The target is the bacterial RNA-binding protein KhpA: MVTMEEELIAYIARALVDRPGEVTVTKSPGEGLEILQLRVASEDVGKVIGKHGRIARALRTLLSASAHASQTRYALEIID

Starting antibody Fv (heavy chain H:, light chain L:, each numbered sequentially; target residues have no prefix): VH: EVQLEQSGAELMKPGASVKISCKATGYTRPHYTIEWIKQRPGHSLEWIGEIAIGYGSTYYNEKVKGKVTFTADASSNTAYMQLSSLTSEDSAVYYCARRHSPFIYWGQGTTLTVSS VL: DIELTQSPATLSVTPGDSVSLSCRASQSVEVILHWYQQKSHESPRLLIKYFSVLLSGIPSRFSGSGSGTDFTLSINSVETEDFGVYFCQQSLDQPFTFGGGTKLDIK

Computed backbone of the complex, before any changes:
Amino acid sequence: MVTMEEELIAYIARALVDRPGEVTVTKSPGEGLEILQLRVASEDVGKVIGKHGRIARALRTLLSASAHASQTRYALEIID
Amino acid sequence: EVQLEQSGAELMKPGASVKISCKATGYTRPHYTIEWIKQRPGHSLEWIGEIAIGYGSTYYNEKVKGKVTFTADASSNTAYMQLSSLTSEDSAVYYCARRHSPFIYWGQGTTLTVSS
Amino acid sequence: DIELTQSPATLSVTPGDSVSLSCRASQSVEVILHWYQQKSHESPRLLIKYFSVLLSGIPSRFSGSGSGTDFTLSINSVETEDFGVYFCQQSLDQPFTFGGGTKLDIK
């Protein structure tokens, strides 16, 4: 089961990286909080974090806005 | 299991430079990020910045710009932090850590003492 | 930079007491707040990630709550191995920042 939030993060990450085929998003179970784990090719990690963390911040903001209606809280963890 | 081993304690004079190492062992990927954190005695932890091993790209906290230089040797899985123009304010324990955030794997720390 | 203010600075308790440690952010960090424990002469140890998620191997007497700007680390029935300094840390924005710490002393 792939949620809209997983698809959203994966879609954006694939647009940002050099190796989109290596992008995966998985959920880690949590109580009252879902952690989305974004994996990219290790050489692409900097592209999803961005200078001063600005890309990661934007991804987290979009995730939060998208999840508002679902009443589920999400956190984004970028796995290197 | 990933382990981070840091170089030993350093006693330095003001004005000198020092290079602290952080060697990653265990299962490691060819490209990963090493974070550097400073802790002065009686103070909290301060994030210094990070280096991407394999690519060498670096990011520095603006508060340490000009003081600190990160380098790495990808063939030995070792990251380095050089501090220049040492003063007593640089006396601290310096940690390396792995995982961008939160910081899951930590080195044992390197104590730097700068005294005249 | 996002400032994190921890209170109290020091907390003295008897083993068996339950305690709460506070961390307040200068602006919302949403749910992206982590807790570390540092014992004397040791590296920090991650206890709780994303305000409430305990790391594997952390005793269940530890818990976290809050969101936005106000976060709490709770220890139910403090044990002697729990004394040390506790730090909160945000990773919403770089530079990542830590709170000033709460020292937990055993009476």

All structures and binding outcomes described here are computed predictions, not measurements.

The first variant is H:Arg29Glu + H:Tyr55Pro + H:Pro102Val. In the starting design, H:Arg29 lies against the target's Ser42 and Asp80, H:Tyr55 rests on Glu43, and H:Pro102 grazes Glu77. The variant's predicted binding underperforms that of the starting design, which is retained. No reliable bound structure emerges, but a glutamate near Asp80 may be repelled, and proline removes an aromatic contact from CDR-H2.

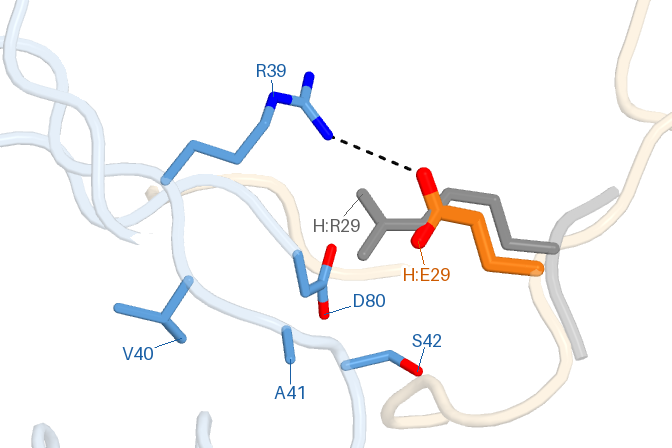
H:Arg29Glu near Ser42 and Asp80, with the old side chain in gray, the new one in orange and target residues in blue. The close-ups each come from a single predicted structure, whose polar contacts are dashed; some don't hold up in repeat predictions, and the text doesn't count them.

In H:Arg98Gly + L:Glu30Leu + L:Tyr50Asn + L:Ser91Val, the replaced L:Tyr50 covers the strand residues Ile35, Ala75 and Glu77, while H:Arg98, L:Glu30 and L:Ser91 only brush Asp80, Ser64 and Arg60, respectively. Should the binder carry these mutations, its affinity is predicted to fall, and they are dropped. The antibody cannot be placed with confidence. Loss of the broad ring over the strands is one plausible cause.

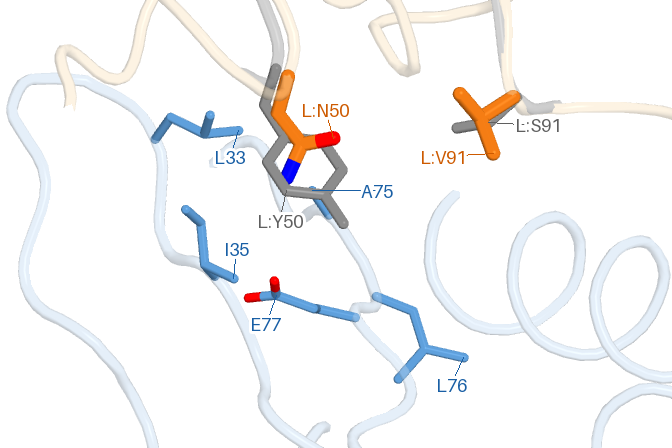
L:Tyr50Asn + L:Ser91Val, laid onto the earlier design's pose, with Ile35, Ala75 and Glu77.

H:Tyr55Trp + L:Tyr50Phe + L:Leu92Tyr alters the tyrosine on Glu43, the tyrosine over the strands and a CDR-L3 leucine that contacts Arg57. With these on the binder, predicted binding is up sharply, and this becomes the best design so far. H:Trp55 settles on the helical residues Val45, Gly46 and Ile49, L:Phe50 keeps the same partners, and L:Tyr92 scarcely reaches Arg57. Elsewhere, the H:His31 backbone bonds to Ser42 and H:Arg99 gains a salt bridge with Asp80. Burying the large indole on a nonpolar patch is a likely contributor, although no mutation is tested alone.

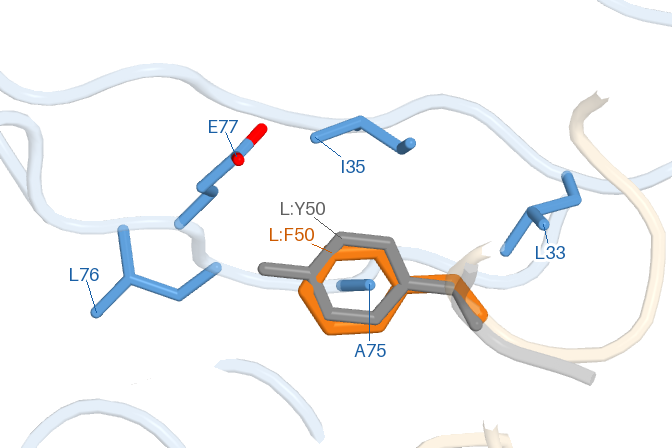
L:Tyr50Phe beside Ile35, Ala75 and Glu77.

Next is H:His31Tyr + H:Tyr32Phe + H:Ser57Asp + L:Glu30Asp. H:His31 contacts Ser42 and Glu43, H:Tyr32 and L:Glu30 lightly touch Asp80 and Ser64, respectively, and H:Ser57 has no lasting partner. With these mutations applied, modelled binding is enhanced, and all are carried forward. H:Tyr31 preserves the histidine's contacts, H:Phe32 closes against Asp80, and L:Asp30 stays peripheral. H:Asp57 meets Lys51 and hydrogen-bonds to the His52 backbone, suggesting that an acidic side chain suits this basic loop.

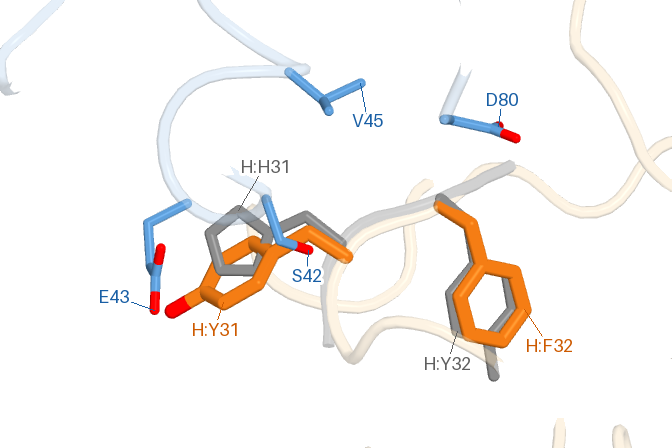
H:His31Tyr + H:Tyr32Phe with Ser42, Glu43 and Asp80.

H:Pro30Lys + H:Arg99Gly + L:Gln94His replaces a proline on Ser42, a CDR-H3 arginine that pairs with Glu77 and leans on Ile79, and a glutamine against His52. Predicted recognition of the target is improved over the best design so far, and the variant takes its place. The H:Lys30 backbone now bonds to Ser42, and L:His94 bonds to the His52 backbone, while H:Gly99 only skims Asp80. These bonds, with new packing of L:Ile32 on Arg60, may outweigh the lost salt bridge.

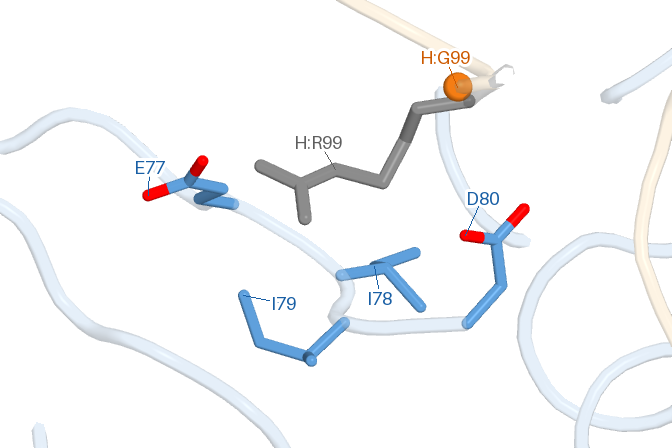
H:Arg99Gly beside Glu77, Ile79 and Asp80.

In H:Phe32Leu + H:Tyr59Val + L:Asp30Asn + L:Ser52Gly, the outgoing rings sit on Asp80 and His52, respectively, L:Asp30 grazes Ser64, and L:Ser52 bonds to the backbone of the target's Glu31. Under these mutations the interface is expected to become much weaker, and they are discarded. H:Val59 still touches His52 and L:Asn30 bonds to Ser64, but H:Leu32 and L:Gly52 disengage. H:Lys30 and H:Tyr31 also lose their backbone bonds to Ser42, so the phenylalanine may help position CDR-H1.

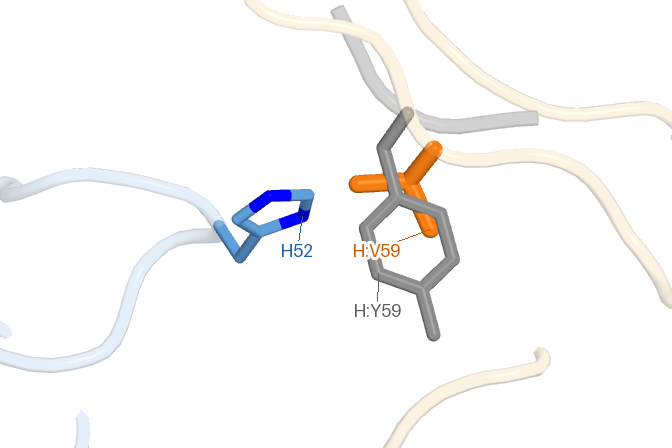
H:Tyr59Val next to His52.

H:Ser101Asn + H:Pro102Tyr + L:Phe50Tyr changes CDR-H3 residues that hardly reach Arg60 and Glu77, respectively, and restores the hydroxyl to the ring on Ile35, Ala75 and Glu77. This variant's computed binding outperforms that of the best design so far, and it is adopted. H:Asn101 hydrogen-bonds to Arg60 and the Ile78 backbone, H:Tyr102 bonds to Glu77, and L:Tyr50 packs as before. H:His100 gains a bond to Arg60 and L:Asp30 a salt bridge with Arg73, although H:Tyr31 loses its bond to Ser42. Neutral polar groups in CDR-H3 appear to suit a surface bearing both charges.

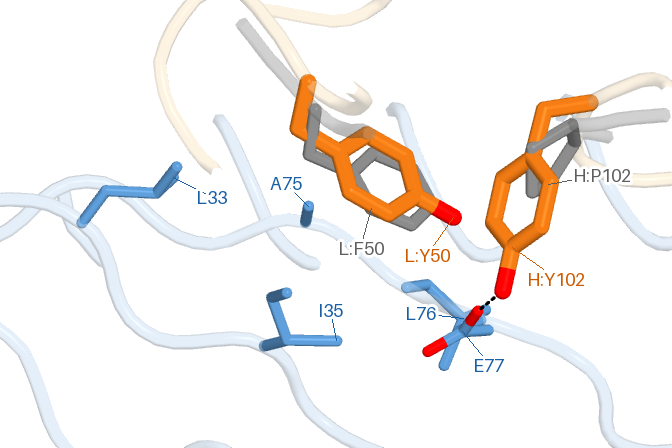
L:Phe50Tyr + H:Pro102Tyr with Ile35, Ala75 and Glu77.

H:Tyr31Phe + H:Thr33Asn + H:Thr58Ile affects the ring on Ser42 and Glu43, a threonine at the fringe of Asp80, and a threonine whose backbone bonds to His52. Should the binder carry this set, its predicted affinity holds about steady, and the set is not kept. The ring contacts and backbone bond persist, and H:Asn33 remains marginal. Apparently neither the H:Tyr31 hydroxyl nor the H:Thr58 side chain is essential.

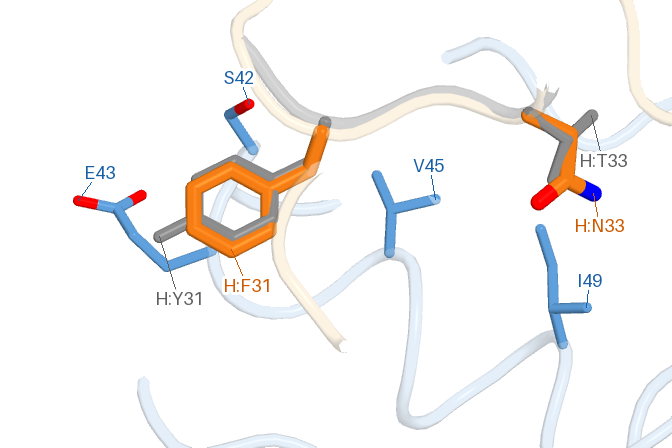
H:Tyr31Phe + H:Thr33Asn with Ser42, Glu43 and Ile49.

In H:His100Gly + H:Tyr102Pro + L:Tyr92Asn, the replaced histidine lies against Ile49 and Ile78 and bonds to Arg60, H:Tyr102 bonds to Glu77, and L:Tyr92 brushes Arg57. Predicted binding is down steeply against the best design so far, which stands. H:Gly100 makes no stable contact, H:Pro102 loses the Glu77 bond, and L:Asn92 stays peripheral. CDR-H1 also loosens from Asp80. Stripping both rings from CDR-H3 probably leaves the middle of the interface poorly filled.

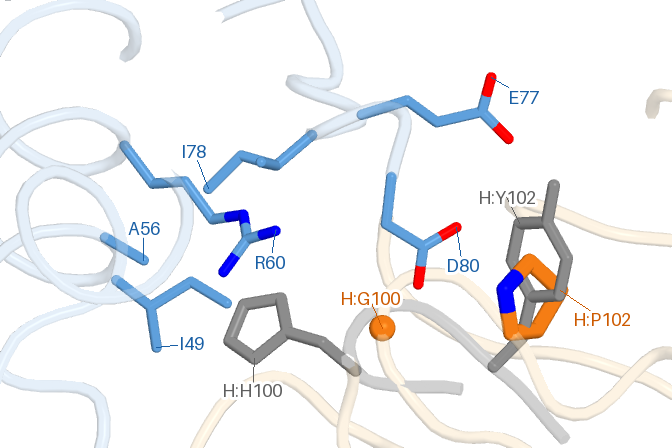
H:His100Gly + H:Tyr102Pro among Ile49, Arg60, Glu77 and Ile78.

H:Phe32Leu + H:Thr33Ile + H:Asn101Arg exchanges the ring on Asp80, its loosely engaged neighbor, and the asparagine linking Arg60 to the Ile78 backbone. With these applied, modelled binding is greatly reduced, and the variant is set aside. H:Leu32 again leaves Asp80, and H:Ile33 adds little contact. H:Arg101 puts a positive charge beside Arg60, which loses its bond to H:His100. Repulsion and lost packing may both contribute.

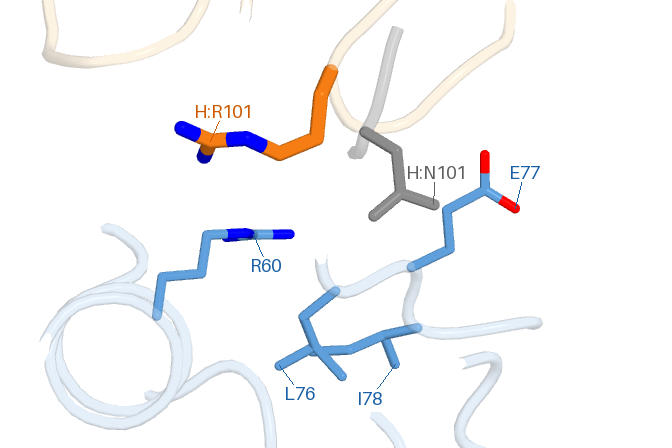
H:Asn101Arg near Arg60, Glu77 and Ile78.

H:Tyr31Arg + H:Tyr102Arg + L:Ile32Phe + L:Tyr50Phe replaces, in order, the tyrosine on Ser42 and Glu43, the tyrosine bonded to Glu77, an isoleucine grazing Arg60, and the tyrosine over the strands. Predicted recognition is far poorer than in the best design so far, so none is retained. Locally the changes look favorable: H:Arg31 bonds to Ser42 and Glu43, H:Arg102 forms a salt bridge with Glu77, L:Phe32 meets Arg60, and L:Phe50 keeps its packing. However, H:Asn101 loses its hold on Arg60 and Glu77, and H:Arg98 its salt bridge with Asp80. Disturbing these neighbors may cost more than the new contacts return.

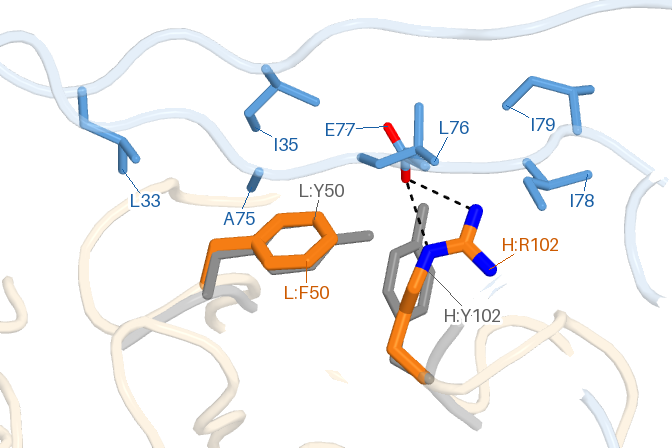
L:Tyr50Phe + H:Tyr102Arg with Ile35, Ala75 and Glu77.

In H:Tyr31Arg + H:Phe32Trp + L:Asp30Ser + L:Phe51Met, the outgoing heavy-chain rings cover Ser42, Glu43 and Asp80, L:Asp30 pairs with Arg73, and L:Phe51 skims Leu33 and Arg73. Under these mutations the computed interface becomes much weaker, and they are rejected. H:Arg31 engages Glu43 but not Ser42, H:Trp32 hardly meets Asp80, and L:Ser30 has no steady partner. Packing of L:Met51 on Arg73 presumably cannot offset the missing salt bridge and looser CDR-H1.

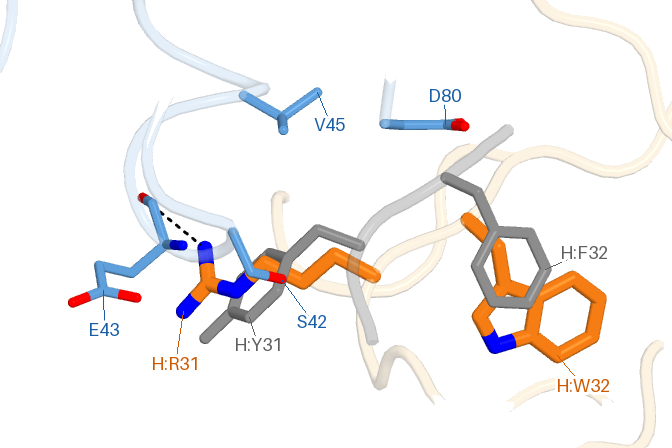
H:Tyr31Arg + H:Phe32Trp with Ser42, Glu43 and Asp80.

H:Tyr31Arg + H:Thr58His + H:Asn101Trp involves the ring on Ser42 and Glu43, the threonine bonded through its backbone to His52, and the asparagine between Arg60 and Ile78. The variant's predicted binding falls far short of the best design so far, which is unchanged. H:Arg31 touches only Glu43, and H:His58 keeps the backbone bond. H:Trp101 lies on Ala56 without the asparagine's hydrogen bonds, and H:His100 loses Arg60 and Ile78, suggesting that the indole is too bulky for this polar network.

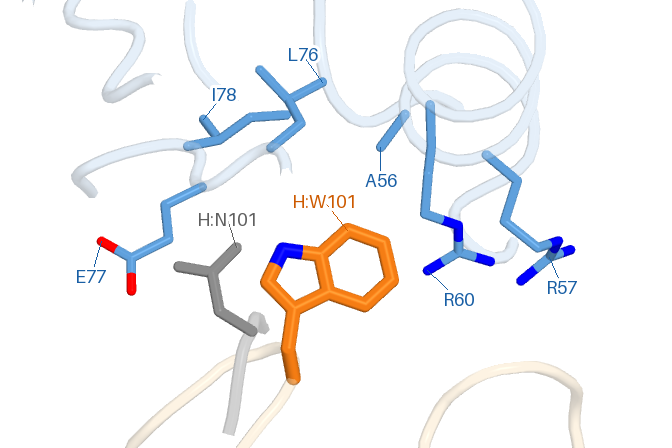
H:Asn101Trp among Ala56, Arg60, Glu77 and Ile78.

In H:Arg29Thr + H:Asp57Thr + L:Ser52Ile, the replaced arginine bonds to the backbones of Val40 and Asp80, the aspartate engages Lys51 and His52, and the serine brushes Leu33. Should the binder carry these, its affinity is expected to fall markedly, and they are not kept. L:Ile52 packs against Leu33, but H:Thr29 retains only Ser42, H:Thr57 detaches, and H:Thr58 loses its bond to His52. Threonine seems to lack the reach needed at H:29 and the charge suited to H:57.

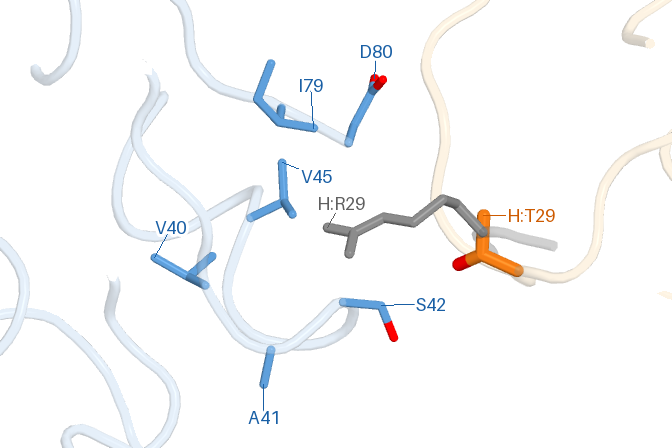
H:Arg29Thr near Val40, Ser42 and Asp80.

H:Thr33Asn + H:Asn101Arg + L:Phe51Met + L:Ser52Val changes the asparagine bonded to Arg60 and Ile78, along with marginal contacts to Asp80 (H:Thr33), Leu33 (both light-chain residues) and Arg73 (L:Phe51). Predicted binding is down by a wide margin, and the best design so far remains. The bound arrangement is too uncertain to assign contacts, although repulsion from Arg60 would agree with the earlier H:Arg101 variant.

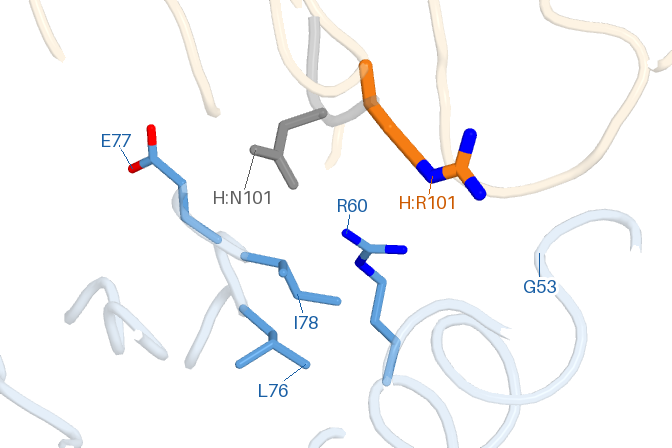
H:Asn101Arg with Gly53, Arg60, Glu77 and Ile78.

H:Phe32Met + H:Tyr59Phe + L:Asp30Ile replaces the rings on Asp80 and His52 and the aspartate paired with Arg73. With these applied, modelled binding is strongly reduced, and the variant is dropped. H:Phe59 stays on His52, but H:Met32 disengages and L:Ile30 merely grazes Ser64. H:Trp55 and H:His100 also slip off Ile49 and Ile78, respectively. Losing the H:Phe32 ring and the salt bridge probably matters most, though their effects cannot be separated.

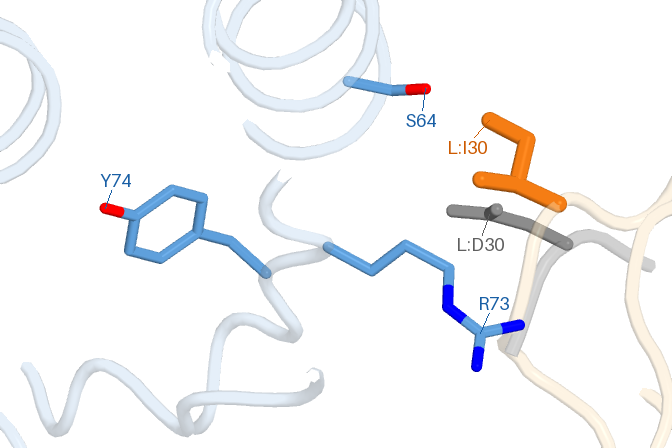
L:Asp30Ile near Ser64, Arg73 and Tyr74.

The best design overall is the one completed by H:Ser101Asn + H:Pro102Tyr + L:Phe50Tyr, and it is predicted to bind far better than the start, with a confidently modelled interface. Its net mutations are H:Pro30Lys + H:His31Tyr + H:Tyr32Phe + H:Tyr55Trp + H:Ser57Asp + H:Arg99Gly + H:Ser101Asn + H:Pro102Tyr + L:Glu30Asp + L:Leu92Tyr + L:Gln94His.

Final design: VH: EVQLEQSGAELMKPGASVKISCKATGYTRKYFTIEWIKQRPGHSLEWIGEIAIGWGDTYYNEKVKGKVTFTADASSNTAYMQLSSLTSEDSAVYYCARGHNYFIYWGQGTTLTVSS VL: DIELTQSPATLSVTPGDSVSLSCRASQSVDVILHWYQQKSHESPRLLIKYFSVLLSGIPSRFSGSGSGTDFTLSINSVETEDFGVYFCQQSYDHPFTFGGGTKLDIK

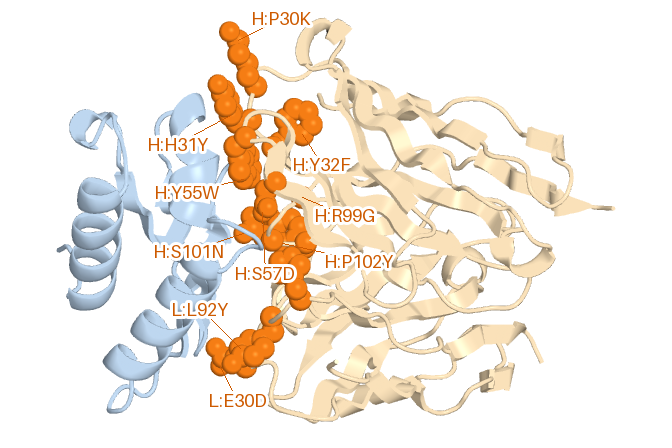
The whole final complex, with KhpA in pale blue, the binder in pale orange and side chains that differ from the start as orange spheres.

Because mutations always come in groups, preferences at single positions are inferred. At the center, the predictions favor the neutral hydrogen-bonding side chains of H:His100, H:Asn101 and H:Tyr102 against Arg60, Glu77 and Ile78. Around them they favor aromatic packing: H:Trp55 on Val45, Gly46 and Ile49, H:Phe32 on Asp80, and tyrosine or phenylalanine both at H:31, on Ser42 and Glu43, and at L:50, on Ile35, Ala75 and Glu77. They also favor complementary charges, with H:Asp57 at the Lys51–His52 loop, L:Asp30 at Arg73, and H:Arg29 and H:Arg98 at Asp80. The salt bridges of L:Lys49 with Glu77 and L:Asp93 with Arg57 fit this pattern but are never varied.

The predictions disfavor arginine or tryptophan at H:101, arginine at H:31 or H:102, and leucine, methionine or tryptophan at H:32. They likewise disfavor removing the rings at H:100, H:102 and L:50 or the charges at H:29, H:57 and L:30. A new local contact, even a salt bridge, appears to be of little value when it unsettles the neighboring ones.